# Side-chain swaps in a minibinder against an Onchocerca BACK domain-containing protein

The starting design was a 73-residue minibinder that laid two helices and an N-terminal loop against a BACK domain-containing protein from Onchocerca. All structures were generated by models and all binding effects were computed from them, with nothing measured.

Target sequence: MKTMVLVELASQKTDALIQALIIVGSERSIFGGLMARQKIERIAAAKFQDIVQHKLFGSIPPIIFANIISRCDLHIEKEIDVVDAGIAWICQQEKSLISSALVFSRIRSAFLSRGDRNTIQERFKTLPNGEKARILIKYFIFNLN

Starting binder sequence: MTYYRSRGGYSADLEALNEYYSARFEEAEEAAEDDDDDDDDDDDDDDLSPAEREALRLIREYRREAREILRRQ

A model of the two together, with the target as the first chain:
């Protein structure tokens, strides 16, 4: 499939966008280089709410998801929306501790208010895997040495 | 309008940092896959392997550098 066709379809349909994200994370030689990956990630950042609601959102590879949420042009209202997306990503498909930590490391904690941090702590208390959640909060909310 | 102001706008330095640490993280994951275990880390507090400890170190390093880049904006 030509890279131009993949990018064009991803711009038009969320299903195609999700498949493109999975492809660019799985094999380097097929998509022909960094530019195709960056274009697909930029499209995902612009349509972030659409991909978060997609049934295959949790299948997006950790590095690709981390790249998307690291972008300065990510289309979100508040930084806590990124935290919520990370929780949804974990809940849709089980993740390793390291993959989860990679994703949450991209949260810009300077943009979280004190109220946001309290809300996050409450949200993590209610998650099914409380021990993993507490570890993630430690590396996400408190600036560790 | 394709993004919100809560993120402070575009930064080429942050984009480069993200690419650099993505590559370093992949190297750490590959080392963990090859590593049979081998060791007696005495200062571990939880059951973290050496590879997991390195990955967490990279994550903390990334966060520090990203905050510095964002502060300069």
């Amino acid at each position: 499939m030509k890279t131009m066709v993949l990018v064009e379809l991803a711009s038009q349909k969320t299903d195609a966008l999700i498949q493109a994200l999975i492809i660019v994370g799985s094999e380097r030689s097929i998509f022909g280089g960094l530019m195709a990956r960056q274009k697909i990630e930029r499209i995902a950042a612009a349509k972030f709410q659409d991909i978060v609601q997609h049934k295959l959102f949790g299948s997006i590879p950790p590095i690709i998801f981390a790249n998307i949420i690291s972008r300065c042009d990510l289309h979100i209202e508040k930084e806590i929306d990124v935290v919520d997306a990370g929780i949804a990503w974990i809940c849709q498909q089980e993740k390793s501790l390291i993959s989860s930590a990679l994703v949450f490391s991209r949260i810009r904690s300077a943009f979280l208010s004190r109220g946001d941090r309290n809300t996050i702590q409450e949200r993590f208390k209610t998650l099914p895997n409380g021990e993993k959640a507490r570890i993630l909060i430690k590396y996400f909310i408190f600036n560790l040495n | 309008m394709t993004y919100y102001r809560s993120r402070g706008g575009y930064s080429a330095d942050l984009e480069a940092l993200n690419e650099y640490y993505s590559a370093r993280f992949e190297e750490a994951e590959e080392a963990a896959e090859d590593d049979d275990d081998d060791d007696d880390d005495d200062d571990d507090d939880d059951d973290l392997s050496p590879a997991e400890r390195e990955a967490l170190r990279l994550i903390r390093e990334y966060r520090r550098e990203a905050r510095e880049i964002l502060r300069r904006q």

The binder's first helix placed Phe25 against target Ile98 and Leu102, while its Glu19 formed a salt bridge with target Arg37. In its second helix, Ile59, Tyr62 and Arg63 gathered around target Ser105. Its N-terminal loop lay along target Asp73, Ile76 and Glu77. Each design was compared with the reference, the best design up to that point, which was initially this one.

## The helices and their flanking loop

The first design combined M1Q, R60E and L70K, and the modelled interaction was essentially unchanged. On the binder's second helix, Glu60 grazed target Tyr139 and Asn143, whereas Arg60 had made no steady contact. Lys70 lost the leucine's packing on target Arg108, and Gln1 lost a faint contact with target His75.

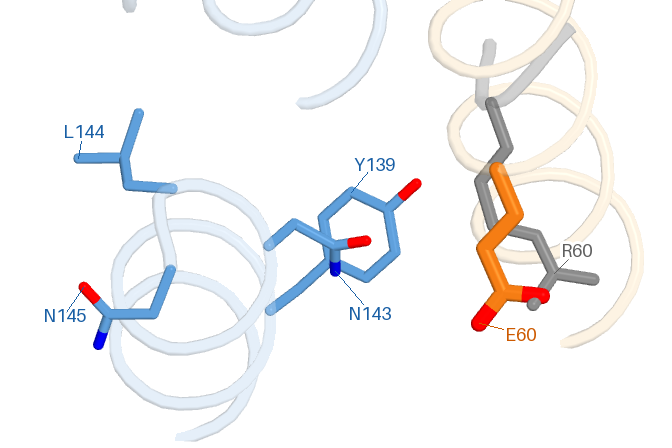
R60E near target Tyr139 and Asn143, with the old side chain in gray, the new one in orange and target residues in blue. The close-ups each come from a single predicted structure, whose polar contacts are dashed; only those that persist from model to model count as bonds in the text.

G9F, E19D and L70R together had no appreciable predicted effect. Binder Phe9, in the loop, only brushed target Cys72 and Arg108. The shorter Asp19 lost the salt bridge to target Arg37, and binder Arg70 put a positive charge beside target Arg108. These apparent costs were either small or offset.

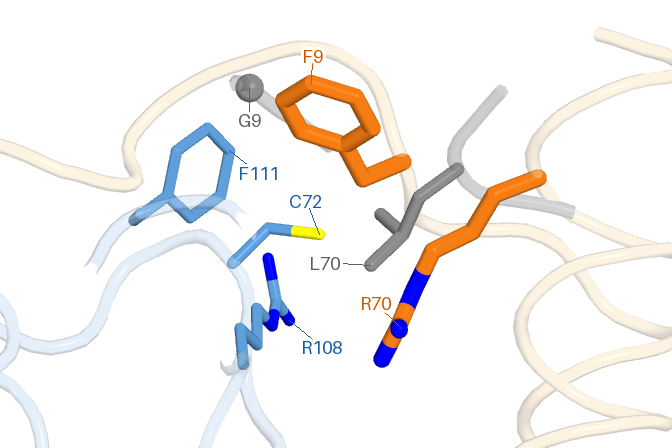
L70R and G9F with target Cys72, Arg108 and Phe111.

A55S alone also left the modelled interaction where it was. Serine packed on target Ile98 as alanine had, suggesting that this second-helix position tolerated a small polar group.

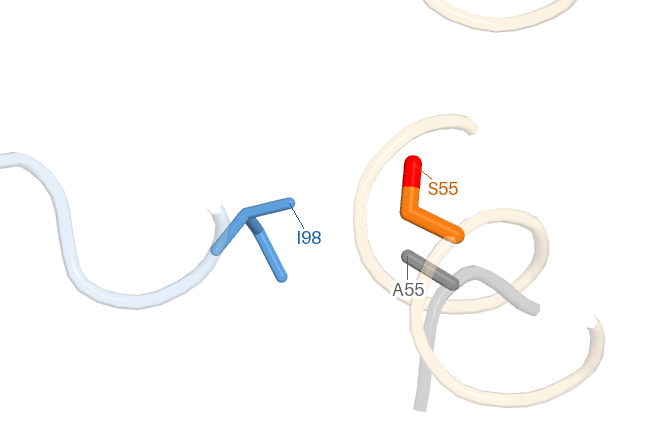
A55S beside target Ile98.

With Y4N, Y10R and N18R, the modelled interaction became weaker, and no reliable pose emerged. Binder Tyr4 had packed on target Ile76 and Glu77, Tyr10 had lacked steady contacts, and Asn18 in the first helix had grazed target Ser70 and Arg106. Losing an aromatic ring or adding positive charge near Arg106 could have contributed, but neither was tested alone.

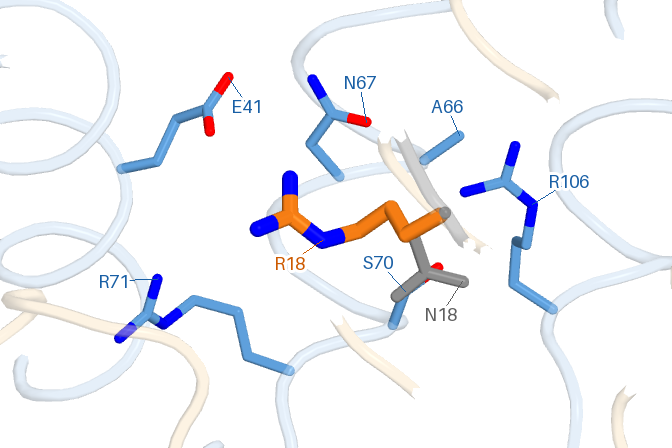
N18R laid onto the earlier design's pose, near target Asn67, Ser70, Arg71 and Arg106.

The predicted effect of A55V, Y62F and R67S, all in the second helix, was negative, and the binder's placement was again uncertain. Valine added branching where Ala55 had met target Ile98, and phenylalanine removed the hydroxyl of a tyrosine that had packed on target Ser105 and Arg106. Binder Arg67 had made no steady contact. The cause remained unresolved, and the starting design stayed the reference.

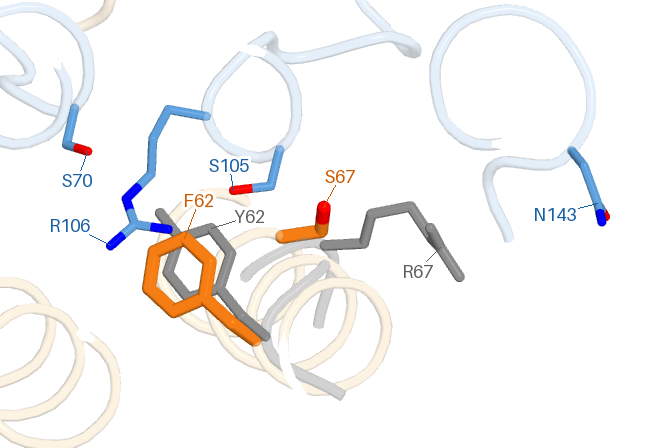
Y62F and R67S with target Ser70, Ser105, Arg106 and Asn143.

## The N-terminal loop and neighbouring sites

T2S on its own made the modelled interaction stronger and became the reference. Binder Thr2 had only skimmed target His75, whereas serine hydrogen-bonded to it, perhaps because losing a methyl group freed the hydroxyl to orient. Elsewhere, binder Asn18 gained a backbone hydrogen bond to target Arg106 and binder Glu29 packed on target Ile98, so the benefit may not have been purely local.

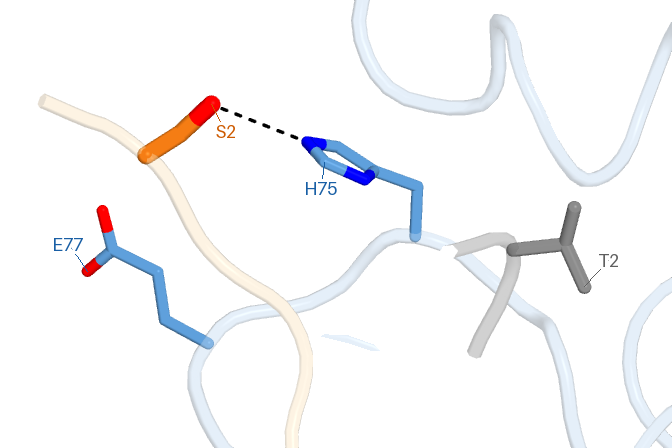
T2S near target His75 and Glu77, with the old binder laid onto the new pose.

Adding G9L, S22N and D40E had a positive predicted effect, and all three swaps were carried forward. In the first helix, Ser22 had hydrogen-bonded to target Arg106. Asparagine kept that bond, while its longer amide side chain also bonded to target Asn67 and packed on target Ile63. Binder Leu9 lightly touched target Cys72, on which binder Arg7 now packed, and Glu40 made no steady contact. No single swap could be credited.

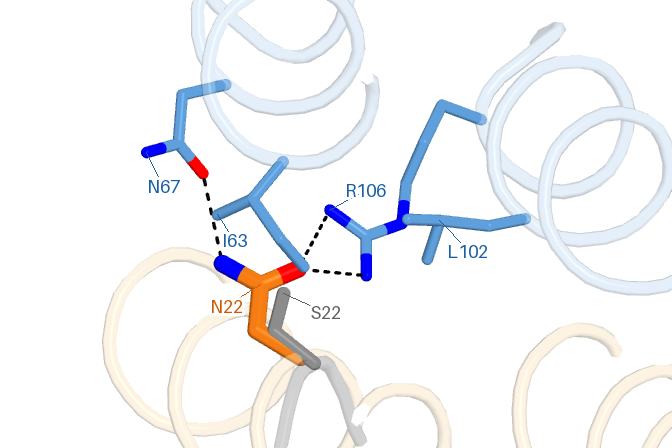
S22N among target Ile63, Asn67, Leu102 and Arg106.

Y10D weakened the modelled interaction. Aspartate packed on target Cys72, which the tyrosine had only grazed, but binder Arg7 lost its hydrogen bond to the backbone of target Arg71 and its packing on target Ile76. Tyr10 may therefore have helped to shape the loop, a role that a short acidic side chain might fill poorly.

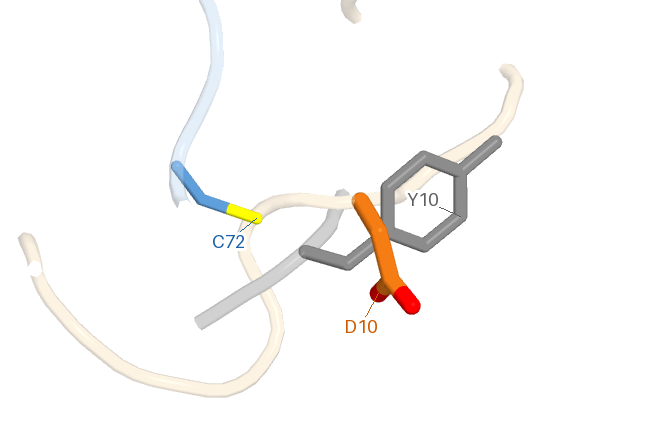
Y10D next to target Cys72.

For R7E, L9M and A51F, the predicted effect was strongly negative and the pose shifted. Binder Arg7 had formed a salt bridge with target Glu79, hydrogen-bonded to the backbone of target Ile69 and Arg71, and packed on target Cys72, Leu74, Ile76 and Arg108. Glutamate kept no steady contact. Binder Met9 packed on target Cys72 and Phe51 on target Ile98, evidently without compensating. Charge reversal near Glu79 was the likeliest cause, although it was not isolated.

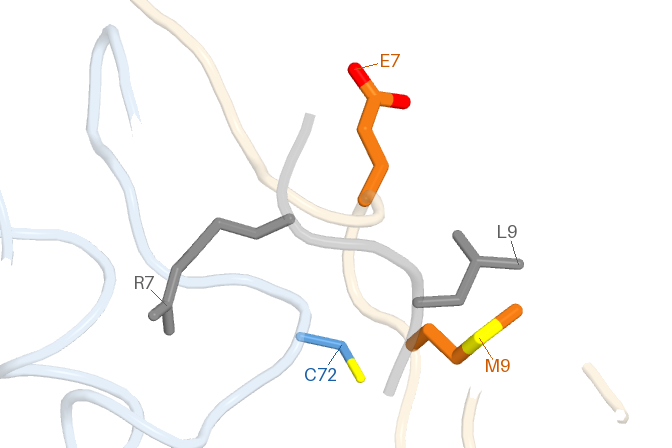
R7E and L9M near target Cys72, with the old binder laid onto the new pose.

## The second helix and the loop pocket

The modelled interaction grew stronger with I59M, R60M and R63Q, and this design became the reference. Binder Ile59 had packed on target Ala101 and Ser105. Methionine, longer and more flexible, also reached target Phe104, Leu136, Tyr139 and Phe140. Binder Met60 packed on Tyr139, where arginine had made no steady contact.

Binder Arg63 had lain against target Phe140 and Asn143, bonding to the latter's backbone. Glutamine instead hydrogen-bonded to the backbone of target Phe104, Ser105 and Ile107, and to Ser109 and Asn143, plausibly because an amide can both donate and accept. Binder Glu52 also gained a salt bridge to target Lys132. The gain belonged to the swaps as a group.

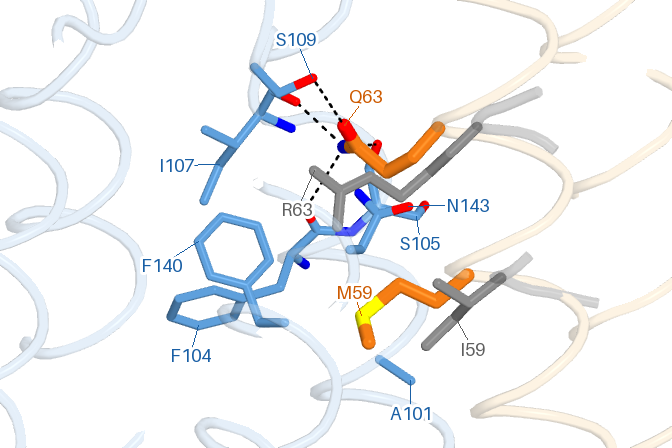
R63Q and I59M with target Ala101, Phe104, Ser105, Ile107, Ser109, Phe140 and Asn143.

R7W, L14Y and Y62Q gave a weaker modelled interaction. Binder Trp7 packed on target Phe111 but lost the arginine's polar network, part of which binder Arg5 took over by engaging target Glu79 and the Ile69 backbone. That substitution suggested a pocket suited to a positive hydrogen-bond donor. Binder Tyr14 packed on target Arg108, which leucine had merely brushed, while Gln62 bonded to target Ser105 but lost the packing on target Arg106. The loss could not be assigned to one swap.

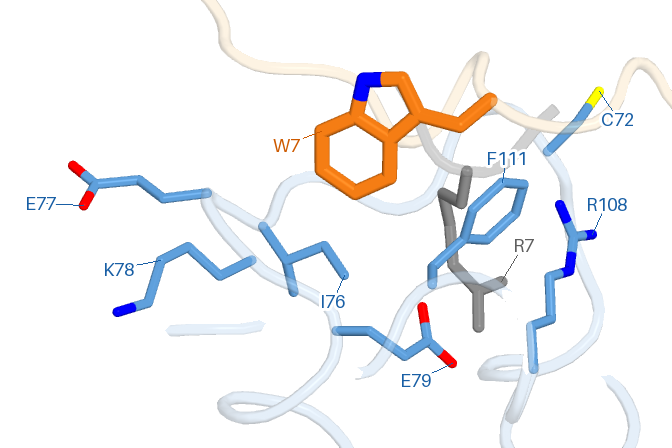
R7W near target Cys72, Ile76, Glu79, Arg108 and Phe111.

## The first helix and the interface edges

N22A, D45T and Y62M produced no clear change in the modelled interaction. Binder Ala22 gave up the hydrogen bonds to target Asn67 and Arg106, so these appeared dispensable in this combination. Binder Met62 preserved the tyrosine's packing on target Ser105 and Arg106, and loop position 45 still had no steady contact.

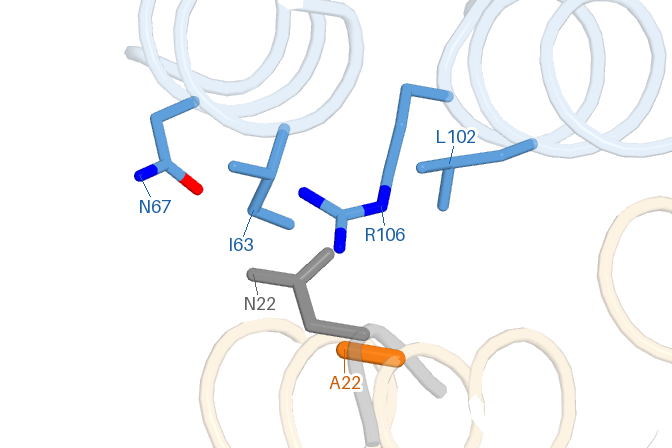
N22A with target Ile63, Asn67, Leu102 and Arg106.

The predicted effect of N22D alone was neutral. Aspartate still packed on target Ile63 and formed a salt bridge with target Arg106, but lost the bond to target Asn67. Together with the alanine result, this suggested a permissive position.

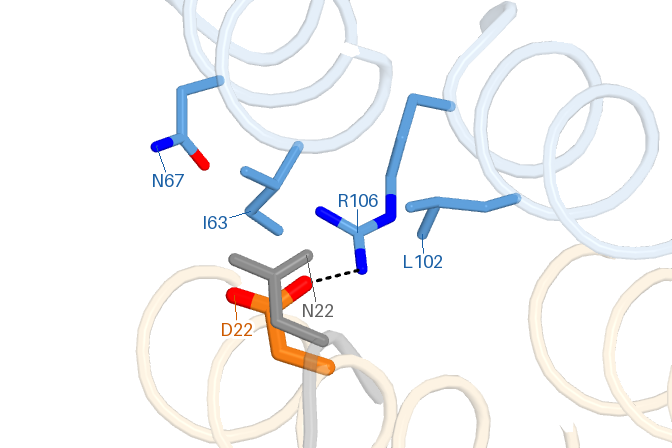
N22D with target Ile63, Asn67, Leu102 and Arg106.

A design carrying S6E, N18V and D46E was about level with the reference in predicted binding. Binder Val18 packed on target Ser70 in place of the asparagine's contacts with target Arg106. In the binder's loops, Glu6 lost a slight contact with target Phe111, and position 46 remained without a steady partner.

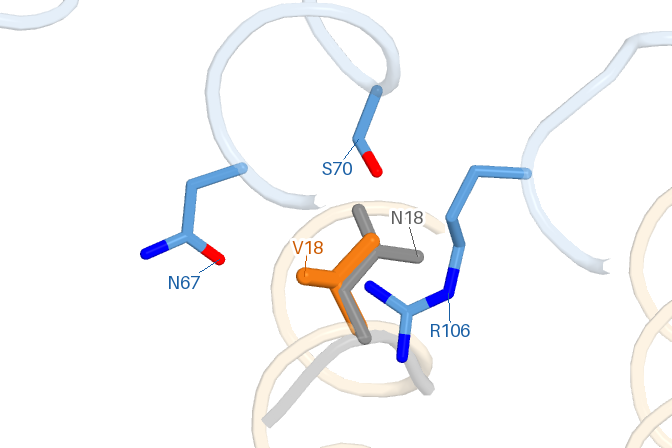
N18V, from the combined design, near target Asn67, Ser70 and Arg106.

Tested alone, N18V likewise had little predicted effect, with the same exchange of target Arg106 for Ser70. Binder Glu29 lost its hydrogen bonds to target Ser96 and Ser99, as in the preceding neutral designs, which suggested that they contributed little.

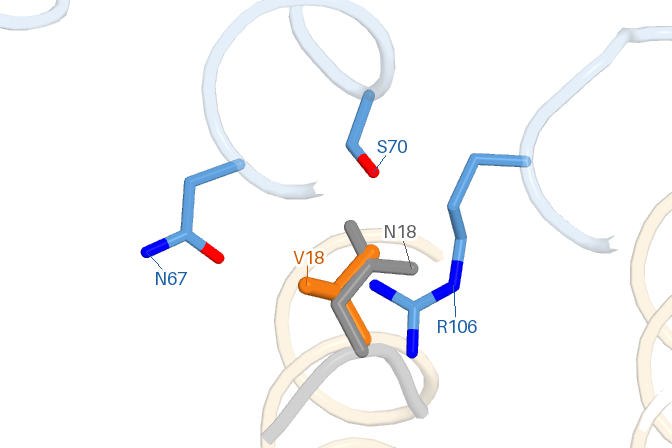
N18V as a single swap near target Asn67, Ser70 and Arg106.

R5Y, Y21H and L48F left the modelled interaction much the same. Binder Arg5 had packed on target Glu77, and tyrosine spread across target Ile76 through Glu79 and Phe111. Binder Phe48 added target Leu97 to the leucine's contact with target Ile135, while His21, like the tyrosine, only grazed target Arg106. The contacts did not explain why broader packing brought no gain.

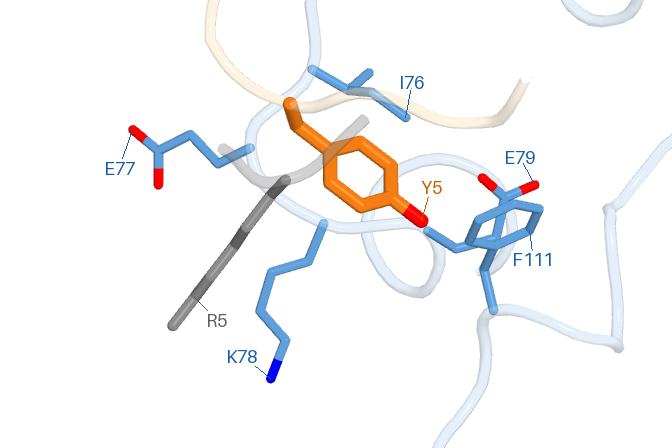
R5Y against target Ile76, Glu77, Lys78, Glu79 and Phe111.

## The complete interface

The best design carried T2S, G9L, S22N, D40E, I59M, R60M and R63Q. Its modelled interaction was far stronger than that of the starting design, and its interface was predicted with confidence.

Final binder sequence: MSYYRSRGLYSADLEALNEYYNARFEEAEEAAEDDDDDDEDDDDDDDLSPAEREALRLMMEYQREAREILRRQ

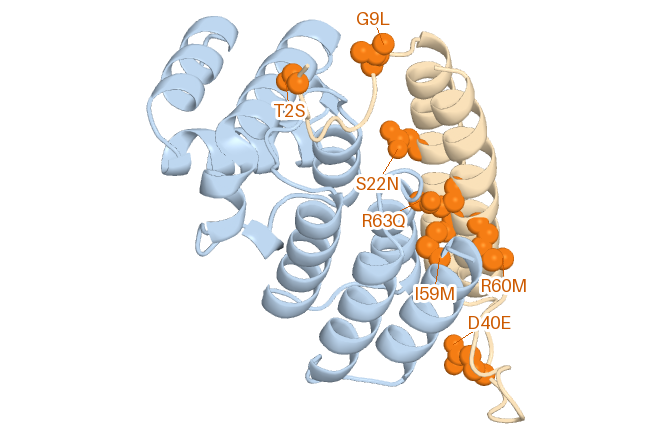
The final complex, with the target in pale blue, the binder in pale orange and side chains that differ from the start as orange spheres.

The predictions favored a binder whose second helix combined a long, flexible hydrophobic residue at 59, against target Phe104, Leu136, Tyr139 and Phe140, with methionine at 60 and an amide at 63 reaching the target backbone around Ser105. Small side chains suited binder position 55, and tyrosine or methionine suited 62, alongside Phe25 on target Ala101 and Leu102. In the binder's loop, they favored serine at 2, tyrosine at 10 and especially arginine at 7, facing target Glu79 and the nearby backbone.

Binder positions 18 and 22 tolerated several small or medium side chains, and extra aromatic bulk at 5 and 48 brought no predicted benefit. The predictions argued against aspartate at 10 and against replacing Arg7 with an acidic or aromatic residue. On less certain evidence from combined swaps, they also discouraged removing Tyr4, placing arginine at 18, adding branching at 55, or putting phenylalanine or glutamine at 62.